# Editing a minibinder against ZntR

The target is the bacterial HTH-type transcriptional regulator ZntR.

Target sequence: MRISEVAKAADVGVETVRFYERRGLIRQPMRPANGGFRSYPETVVLQIRFIREAQELGFSLGEIEDLLSLRSEPDTDCGKIRLRALAKRDDVDFKIKRLRRIRATLTKLIDACPGKGALEYCSIIEAMEPSARVDAEPGGTNGKRRNGRS

Starting binder: SEEKRERIERRLGRQEDQLWAKAREAQRRLDEAERLERDGEAEDPERNRRLIREYKRLIKQTYKPVDVIDAALEKLSQ

Here is the predicted structure of the unmutated complex.
Amino acid sequence: MRISEVAKAADVGVETVRFYERRGLIRQPMRPANGGFRSYPETVVLQIRFIREAQELGFSLGEIEDLLSLRSEPDTDCGKIRLRALAKRDDVDFKIKRLRRIRATLTKLIDACPGKGALEYCSIIEAMEPSARVDAEPGGTNGKRRNGRS
Amino acid sequence: SEEKRERIERRLGRQEDQLWAKAREAQRRLDEAERLERDGEAEDPERNRRLIREYKRLIKQTYKPVDVIDAALEKLSQ
């Protein structure tokens, strides 16, 4: 298959196929001795689909390289793959917890905003401003917000 | 002629291989520089960020020349 046919069959751009080659995730086939285009084996389409599915699950390219290495070993046990999936699930669980905290913060900011008025007094905008612009707090010693990290 | 077509194909293939070798080397350096940035291990973080931008630029510069060569090789094979 030509690189354009591989890209079409795998439902990716040609540049995505070239990226996977540059990263060493797929092997670049040898060019014919008399010149011309590189011919890719059809199995490359399946390799690209595997890489895409793993990326959608949140595996890094380095982790995907590890998965591809394990899958090509003749005696690979499913337990080794399961351990990688468990670790990835734990990473996802951590991200879910962070996203829930972000959502709770946004809910508080939205609930505190009257939905009208000048932007310079918007609590939502103010919460996003750099810390160098810190309003004075009750009990503040110098008009700068002290880090109340507990 | 067939002989001229084959010589052109070999020349285009060699030019593409040179572009690909440059892109692959830049990719290796980019991957290491991004690892250093991610892990906070860069000795000079500002210089490392400049290197990341430069390696990305070098890789991107290969896109159009490789596309042009691929298109020419396809036409010659018809």

All structures and binding effects described here are computed predictions, not experimental measurements.

## E to N at position 9, W to N at position 20, Y to H at position 63

This variant is expected to be a weaker binder than the starting design, which remains the current lead. Binder W20 rests against target E21 and Q28, whereas the smaller N20 only grazes Q28. That lost packing may outweigh the added contact of N9 with target G35 and the hydrogen bond from H63 to target E15.

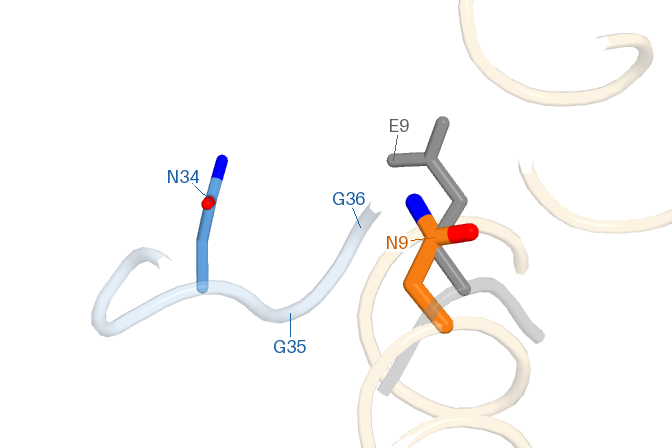
E to N at position 9 beside target N34, G35 and G36, with the old side chain gray, the new one orange and target residues blue. These views use one predicted model apiece and draw its polar contacts as dashes; the description keeps to bonds found in a majority of the models.

## E to A at position 9, R to K at position 24, L to E at position 73

The result is a predicted loss. Binder E9 and L73 both lie against target G36, and their replacements largely give up that contact, although E73 forms a salt bridge with target R31. Position 24 stays marginal. Poorer coverage of the target's glycine-containing loop is a plausible cause.

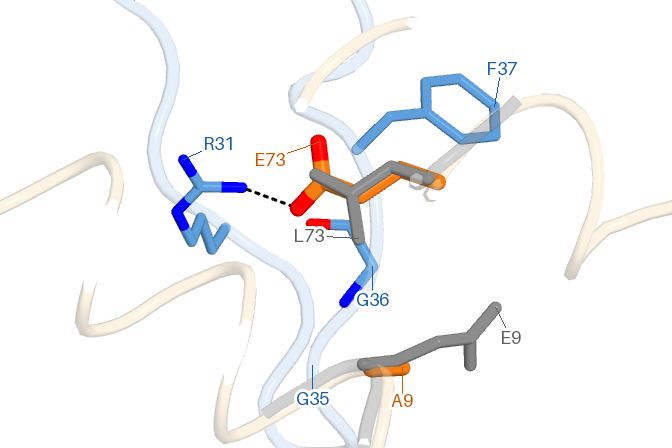
L to E at position 73 and E to A at position 9, with target R31, G35, G36 and F37.

## K to R at position 4, E to A at position 16, W to E at position 20

This variant comes out ahead in the prediction and becomes the current lead. Binder E20 trades tryptophan's packing for salt bridges with target R31 and R38 and a hydrogen bond to Q28. Binder A16 gives up a bridge to target R31, and position 4 makes no lasting contact. A carboxylate shared by two arginines is the likeliest benefit, though the edits are not separated.

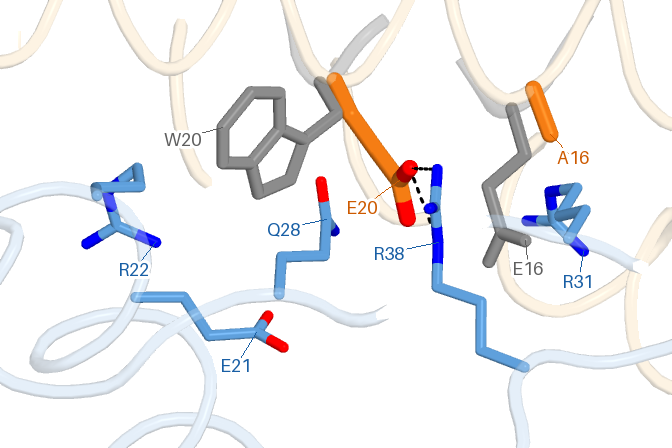
W to E at position 20 and E to A at position 16, with target Q28, R31 and R38.

## Q to E at position 27

Weaker binding is predicted. Binder Q27 touches target F19, R22 and R23 and hydrogen-bonds to R22. E27 makes a salt bridge with R22 but leaves the other two, and binder D31 loses target R23. The new charge pair apparently fails to repay the narrower contact with this helix.

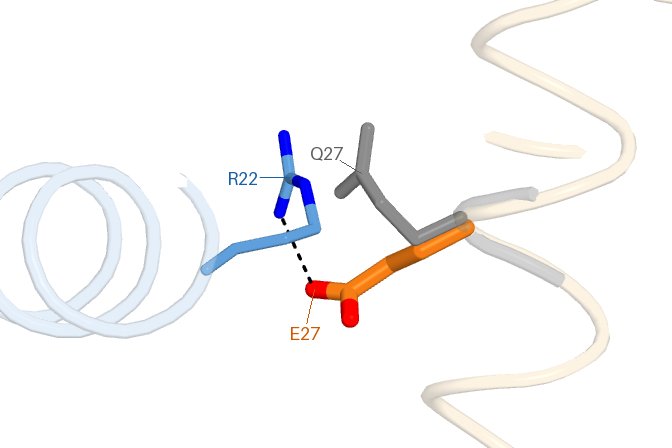
Q to E at position 27 beside target R22, with the old binder superimposed on the new pose.

## E to Y at position 20

This edit brings a large predicted loss. Tyrosine only brushes its target neighbors, replacing neither glutamate's salt bridges to target R31 and R38 nor its hydrogen bond to Q28. Because the edit stands alone, it suggests that negative charge serves this site better than aromatic bulk.

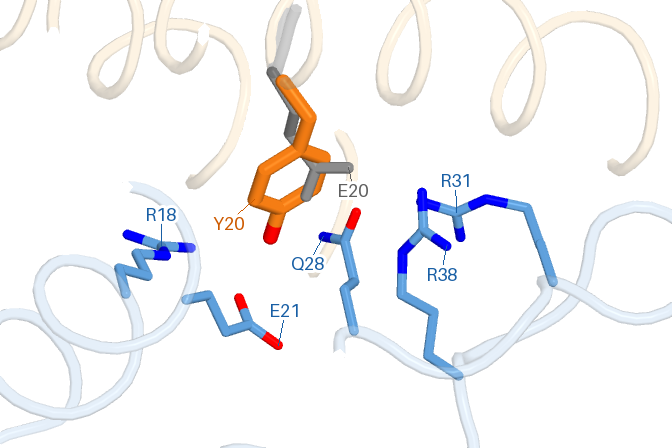
E to Y at position 20, with target R18, E21, Q28, R31 and R38.

## E to D at position 6, A to E at position 23, Y to F at position 63

The variant falls far behind in the prediction. Binder E23 gains salt bridges with target R18 and R22, but binder D67 loses its own to R18, perhaps through competition. Lacking a hydroxyl, F63 drops the hydrogen bond to target R22 and lies against target E15 and R18. Position 6 stays peripheral, and no single edit can be blamed.

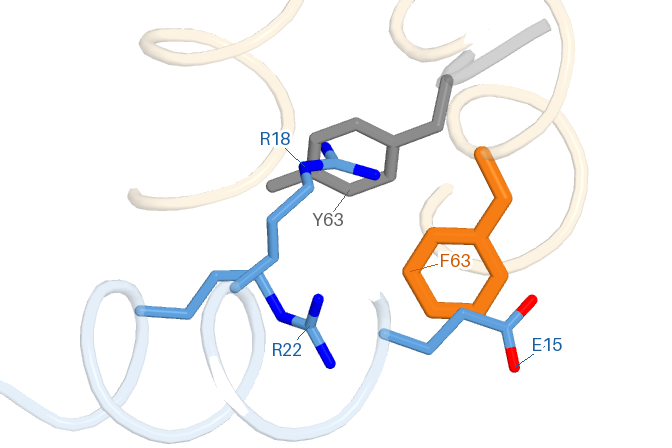
Y to F at position 63, with target E15, R18 and R22.

## A to E at position 16, R to A at position 24, Y to D at position 63

Predicted binding is about the same, so the current lead stays. Binder E16 pairs with target R31 as binder E20 releases it. D63 gains a salt bridge with target R18, while positions 24 and 63 surrender their packing against target R22. The exchanges seem to cancel.

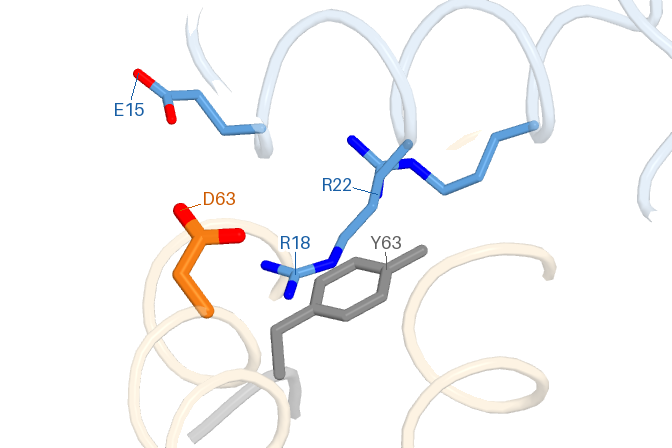
Y to D at position 63, with target E15, R18 and R22.

## E to K at position 6

The prediction hardly moves, and the edit is not kept. Either side chain merely skims target N34, which probably explains why reversing the charge matters so little.

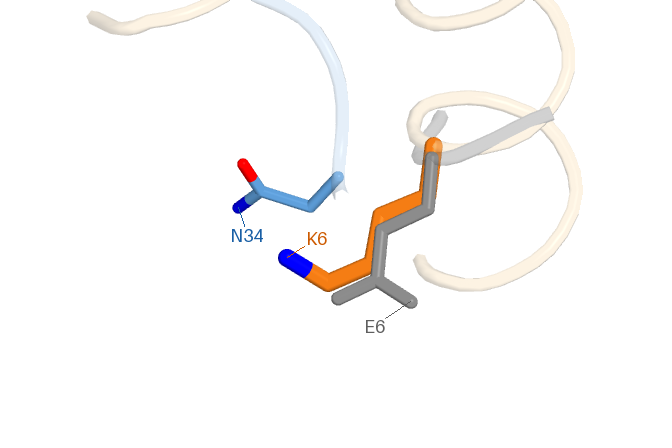
E to K at position 6 beside target N34.

## D to E at position 31, L to F at position 73, E to R at position 74

A much weaker binder is expected. In the current lead, D31 pairs with target R23, L73 touches target G36, and E74 pairs with target R2. The variant cannot be placed reliably, so its contacts are unknown. Repulsion between binder R74 and target R2 is one possibility.

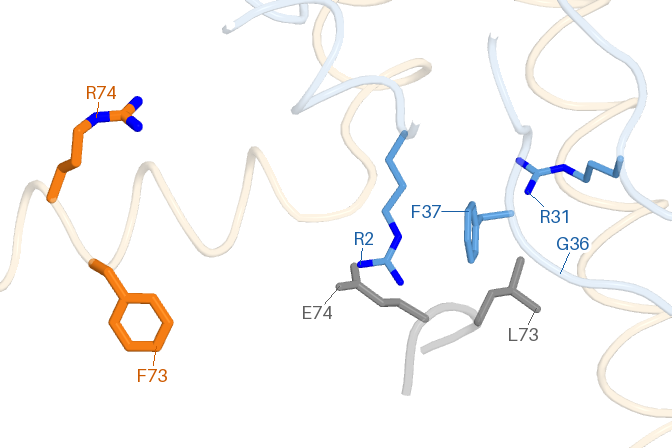
L to F at position 73 and E to R at position 74, overlaid on the earlier pose near target R2, R31, G36 and F37.

## E to M at position 9, Q to E at position 27, D to E at position 70

Together these edits give a predicted gain, and all three enter the current lead. Binder D70 bridges target R18 and R31. One methylene longer, E70 leaves R18, keeps R31, lies against target F37 and R38, and hydrogen-bonds to the R38 backbone. This reach may explain the gain, since binder M9 makes only faint contacts and E27, again paired with target R22, is unfavorable when tried alone.

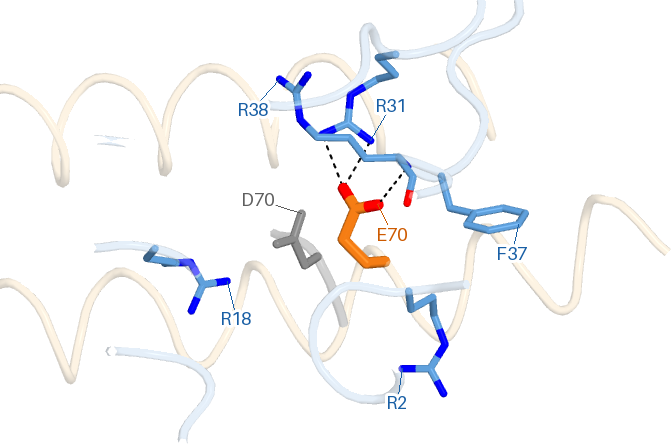
D to E at position 70, with target R2, R18, R31, F37 and R38.

## R to T at position 24, E to N at position 70, A to M at position 71

The predicted loss is large. Shorter and neutral, binder N70 retains only a slight touch on target R31. M71 loses alanine's contact with target R2, and T24 has no stable partner. Removing the acid at position 70 is a likely contributor.

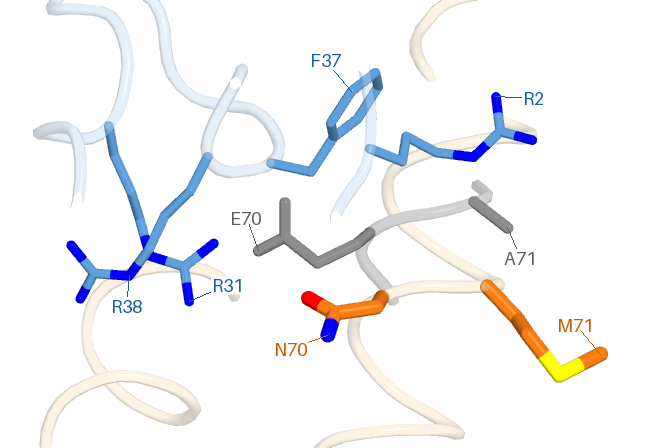
E to N at position 70 and A to M at position 71, with target R2, R31, F37 and R38.

## E to S at position 27, D to L at position 67, L to F at position 73

This combination comes out far behind in the prediction. Binder S27 and L67 cannot keep the salt bridges to target R22 and R18, respectively, and binder E70 also loses its bridge to target R31. F73 still meets target G36 and F37 but not G35. The lost charge pairs offer the simplest explanation.

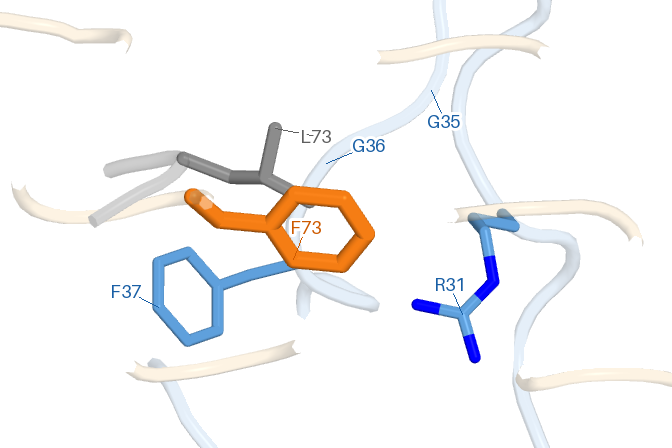
L to F at position 73, with target R31, G35, G36 and F37.

## D to M at position 17, E to R at position 70, L to Y at position 73

Binding is predicted to be much weaker, and no trustworthy arrangement of the complex emerges. The edits remove two acids that engage target R31 and R38 in the current lead, and add a positive charge that may repel those arginines. The role of binder Y73 cannot be read.

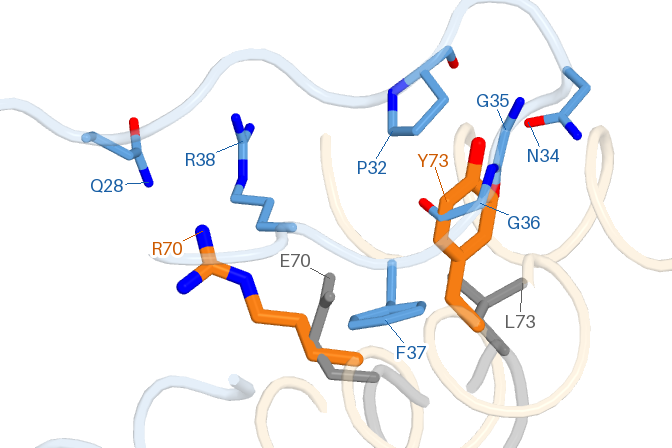
E to R at position 70 and L to Y at position 73, overlaid on the earlier pose near target G35, G36, F37 and R38.

## R to N at position 10, E to Q at position 70, A to Q at position 71

The variant suffers a large predicted loss. In the current lead, R10 touches target N34 and A71 touches target R2, but the variant's placement is too uncertain for comparison. Binder Q70 keeps glutamate's length without its charge, hinting that reach alone is insufficient, although the other edits may share the blame.

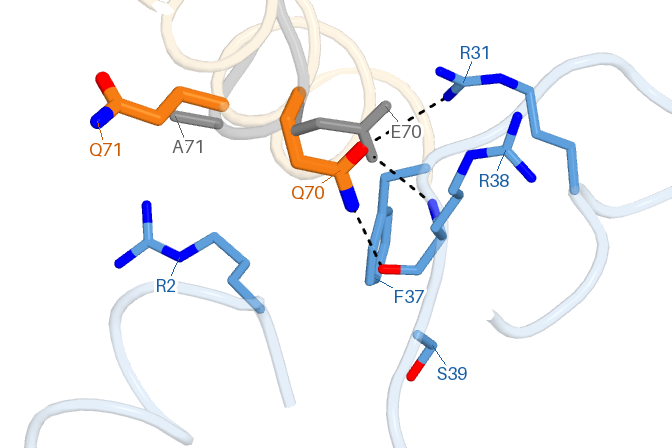
E to Q at position 70 and A to Q at position 71, with target R2, R31, F37 and R38.

## R to F at position 24

This variant is expected to be a stronger binder and becomes the current lead. Binder R24 scarcely reaches target Q28, whereas F24 settles against target E21, R22 and Q28. The ring probably covers the aliphatic parts of these polar side chains, and the edit removes a positive charge near an arginine-rich surface. Binder E20 also regains its hydrogen bond to target Q28.

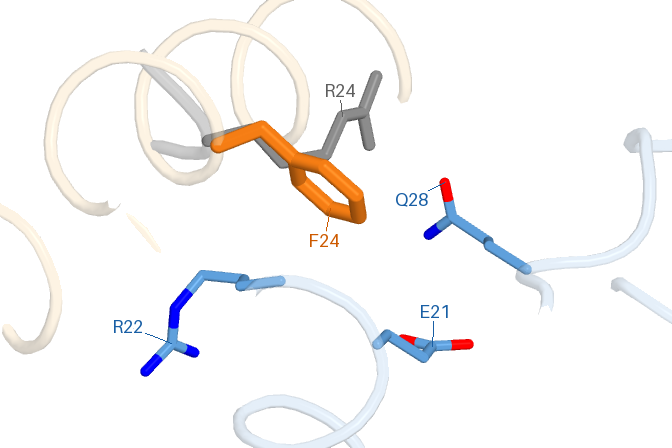
R to F at position 24 near target E21, R22 and Q28, with the old binder superimposed on the new pose.

## S to E at position 77

The predicted result is essentially a tie, so serine stays. Binder S77 grazes target F37, while E77 packs against it and forms a salt bridge with target R2. The contacts do not explain the lack of benefit.

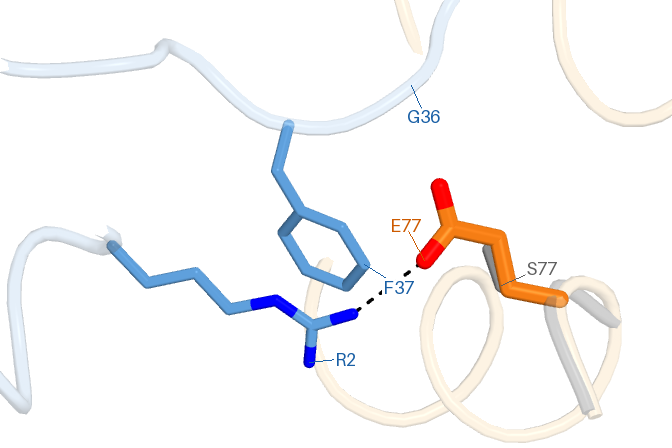
S to E at position 77, with target R2, G36 and F37.

## E to Q at position 6, E to F at position 20, E to K at position 70

The prediction puts this variant far behind, without a dependable binding geometry. Binder position 6 is peripheral, but E20 and E70 both pair with target R31 in the current lead, and E20 also holds target R38. Removing one charge and reversing the other probably dismantles this network.

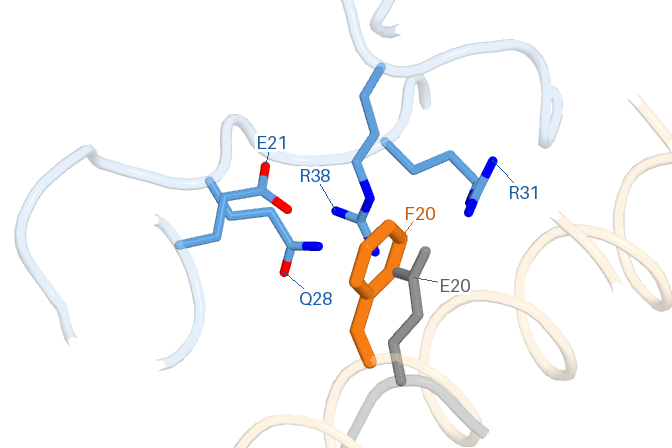
E to F at position 20, overlaid on the earlier pose near target E21, Q28, R31 and R38.

## D to V at position 31

No clear change in binding is predicted, and aspartate is retained. Binder V31 replaces the salt bridge to target R23 with packing against the same residue, suggesting that this charge pair is dispensable.

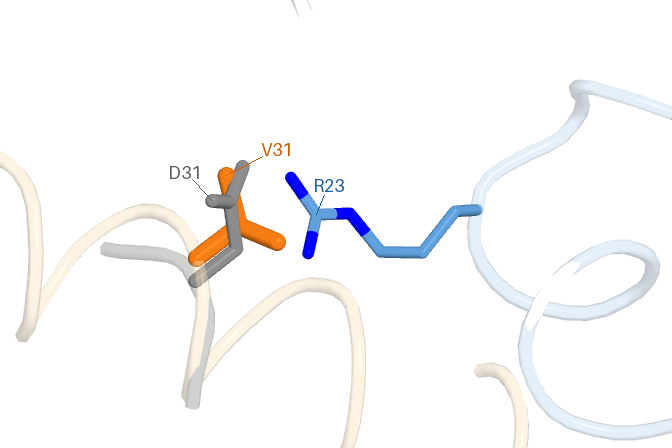
D to V at position 31 beside target R23.

## The final design and what ZntR favors

The best design is the variant that introduces F24, and it comes out far ahead of the start in the prediction, with a confidently modelled interface. Its new residues are R4, M9, A16, E20, F24, E27 and E70.

Final binder: SEERRERIMRRLGRQADQLEAKAFEAERRLDEAERLERDGEAEDPERNRRLIREYKRLIKQTYKPVDVIEAALEKLSQ

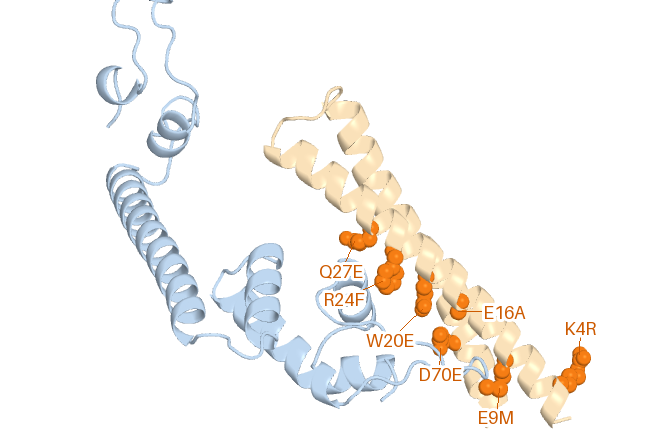
The final complex, with the target pale blue, the binder pale orange and side chains that differ from the start as orange spheres.

The predictions favor a binder that meets ZntR's arginines with well-placed acids. Binder D17 and E20 pair with target R31 and R38, and binder E70 joins them at R31. The evidence is most direct for E20, since positions 17 and 70 change only alongside others. Further out, binder E27, D67 and E74 pair with target R22, R18 and R2, respectively, though E27 shows no benefit alone.

Around these charges, the predictions favor phenylalanine at binder position 24. The best design also retains Y63 against target R18 and R22, and L73 against target F37. Binder positions 6, 31 and 77 tolerate the single edits tried.

The combinations to avoid are those that remove the acid at position 20 or 70, or put a positive charge at position 70 or 74, all of which bring large predicted losses. Extra acids are no guarantee of a predicted gain either, particularly when a new salt bridge comes at the expense of existing contacts.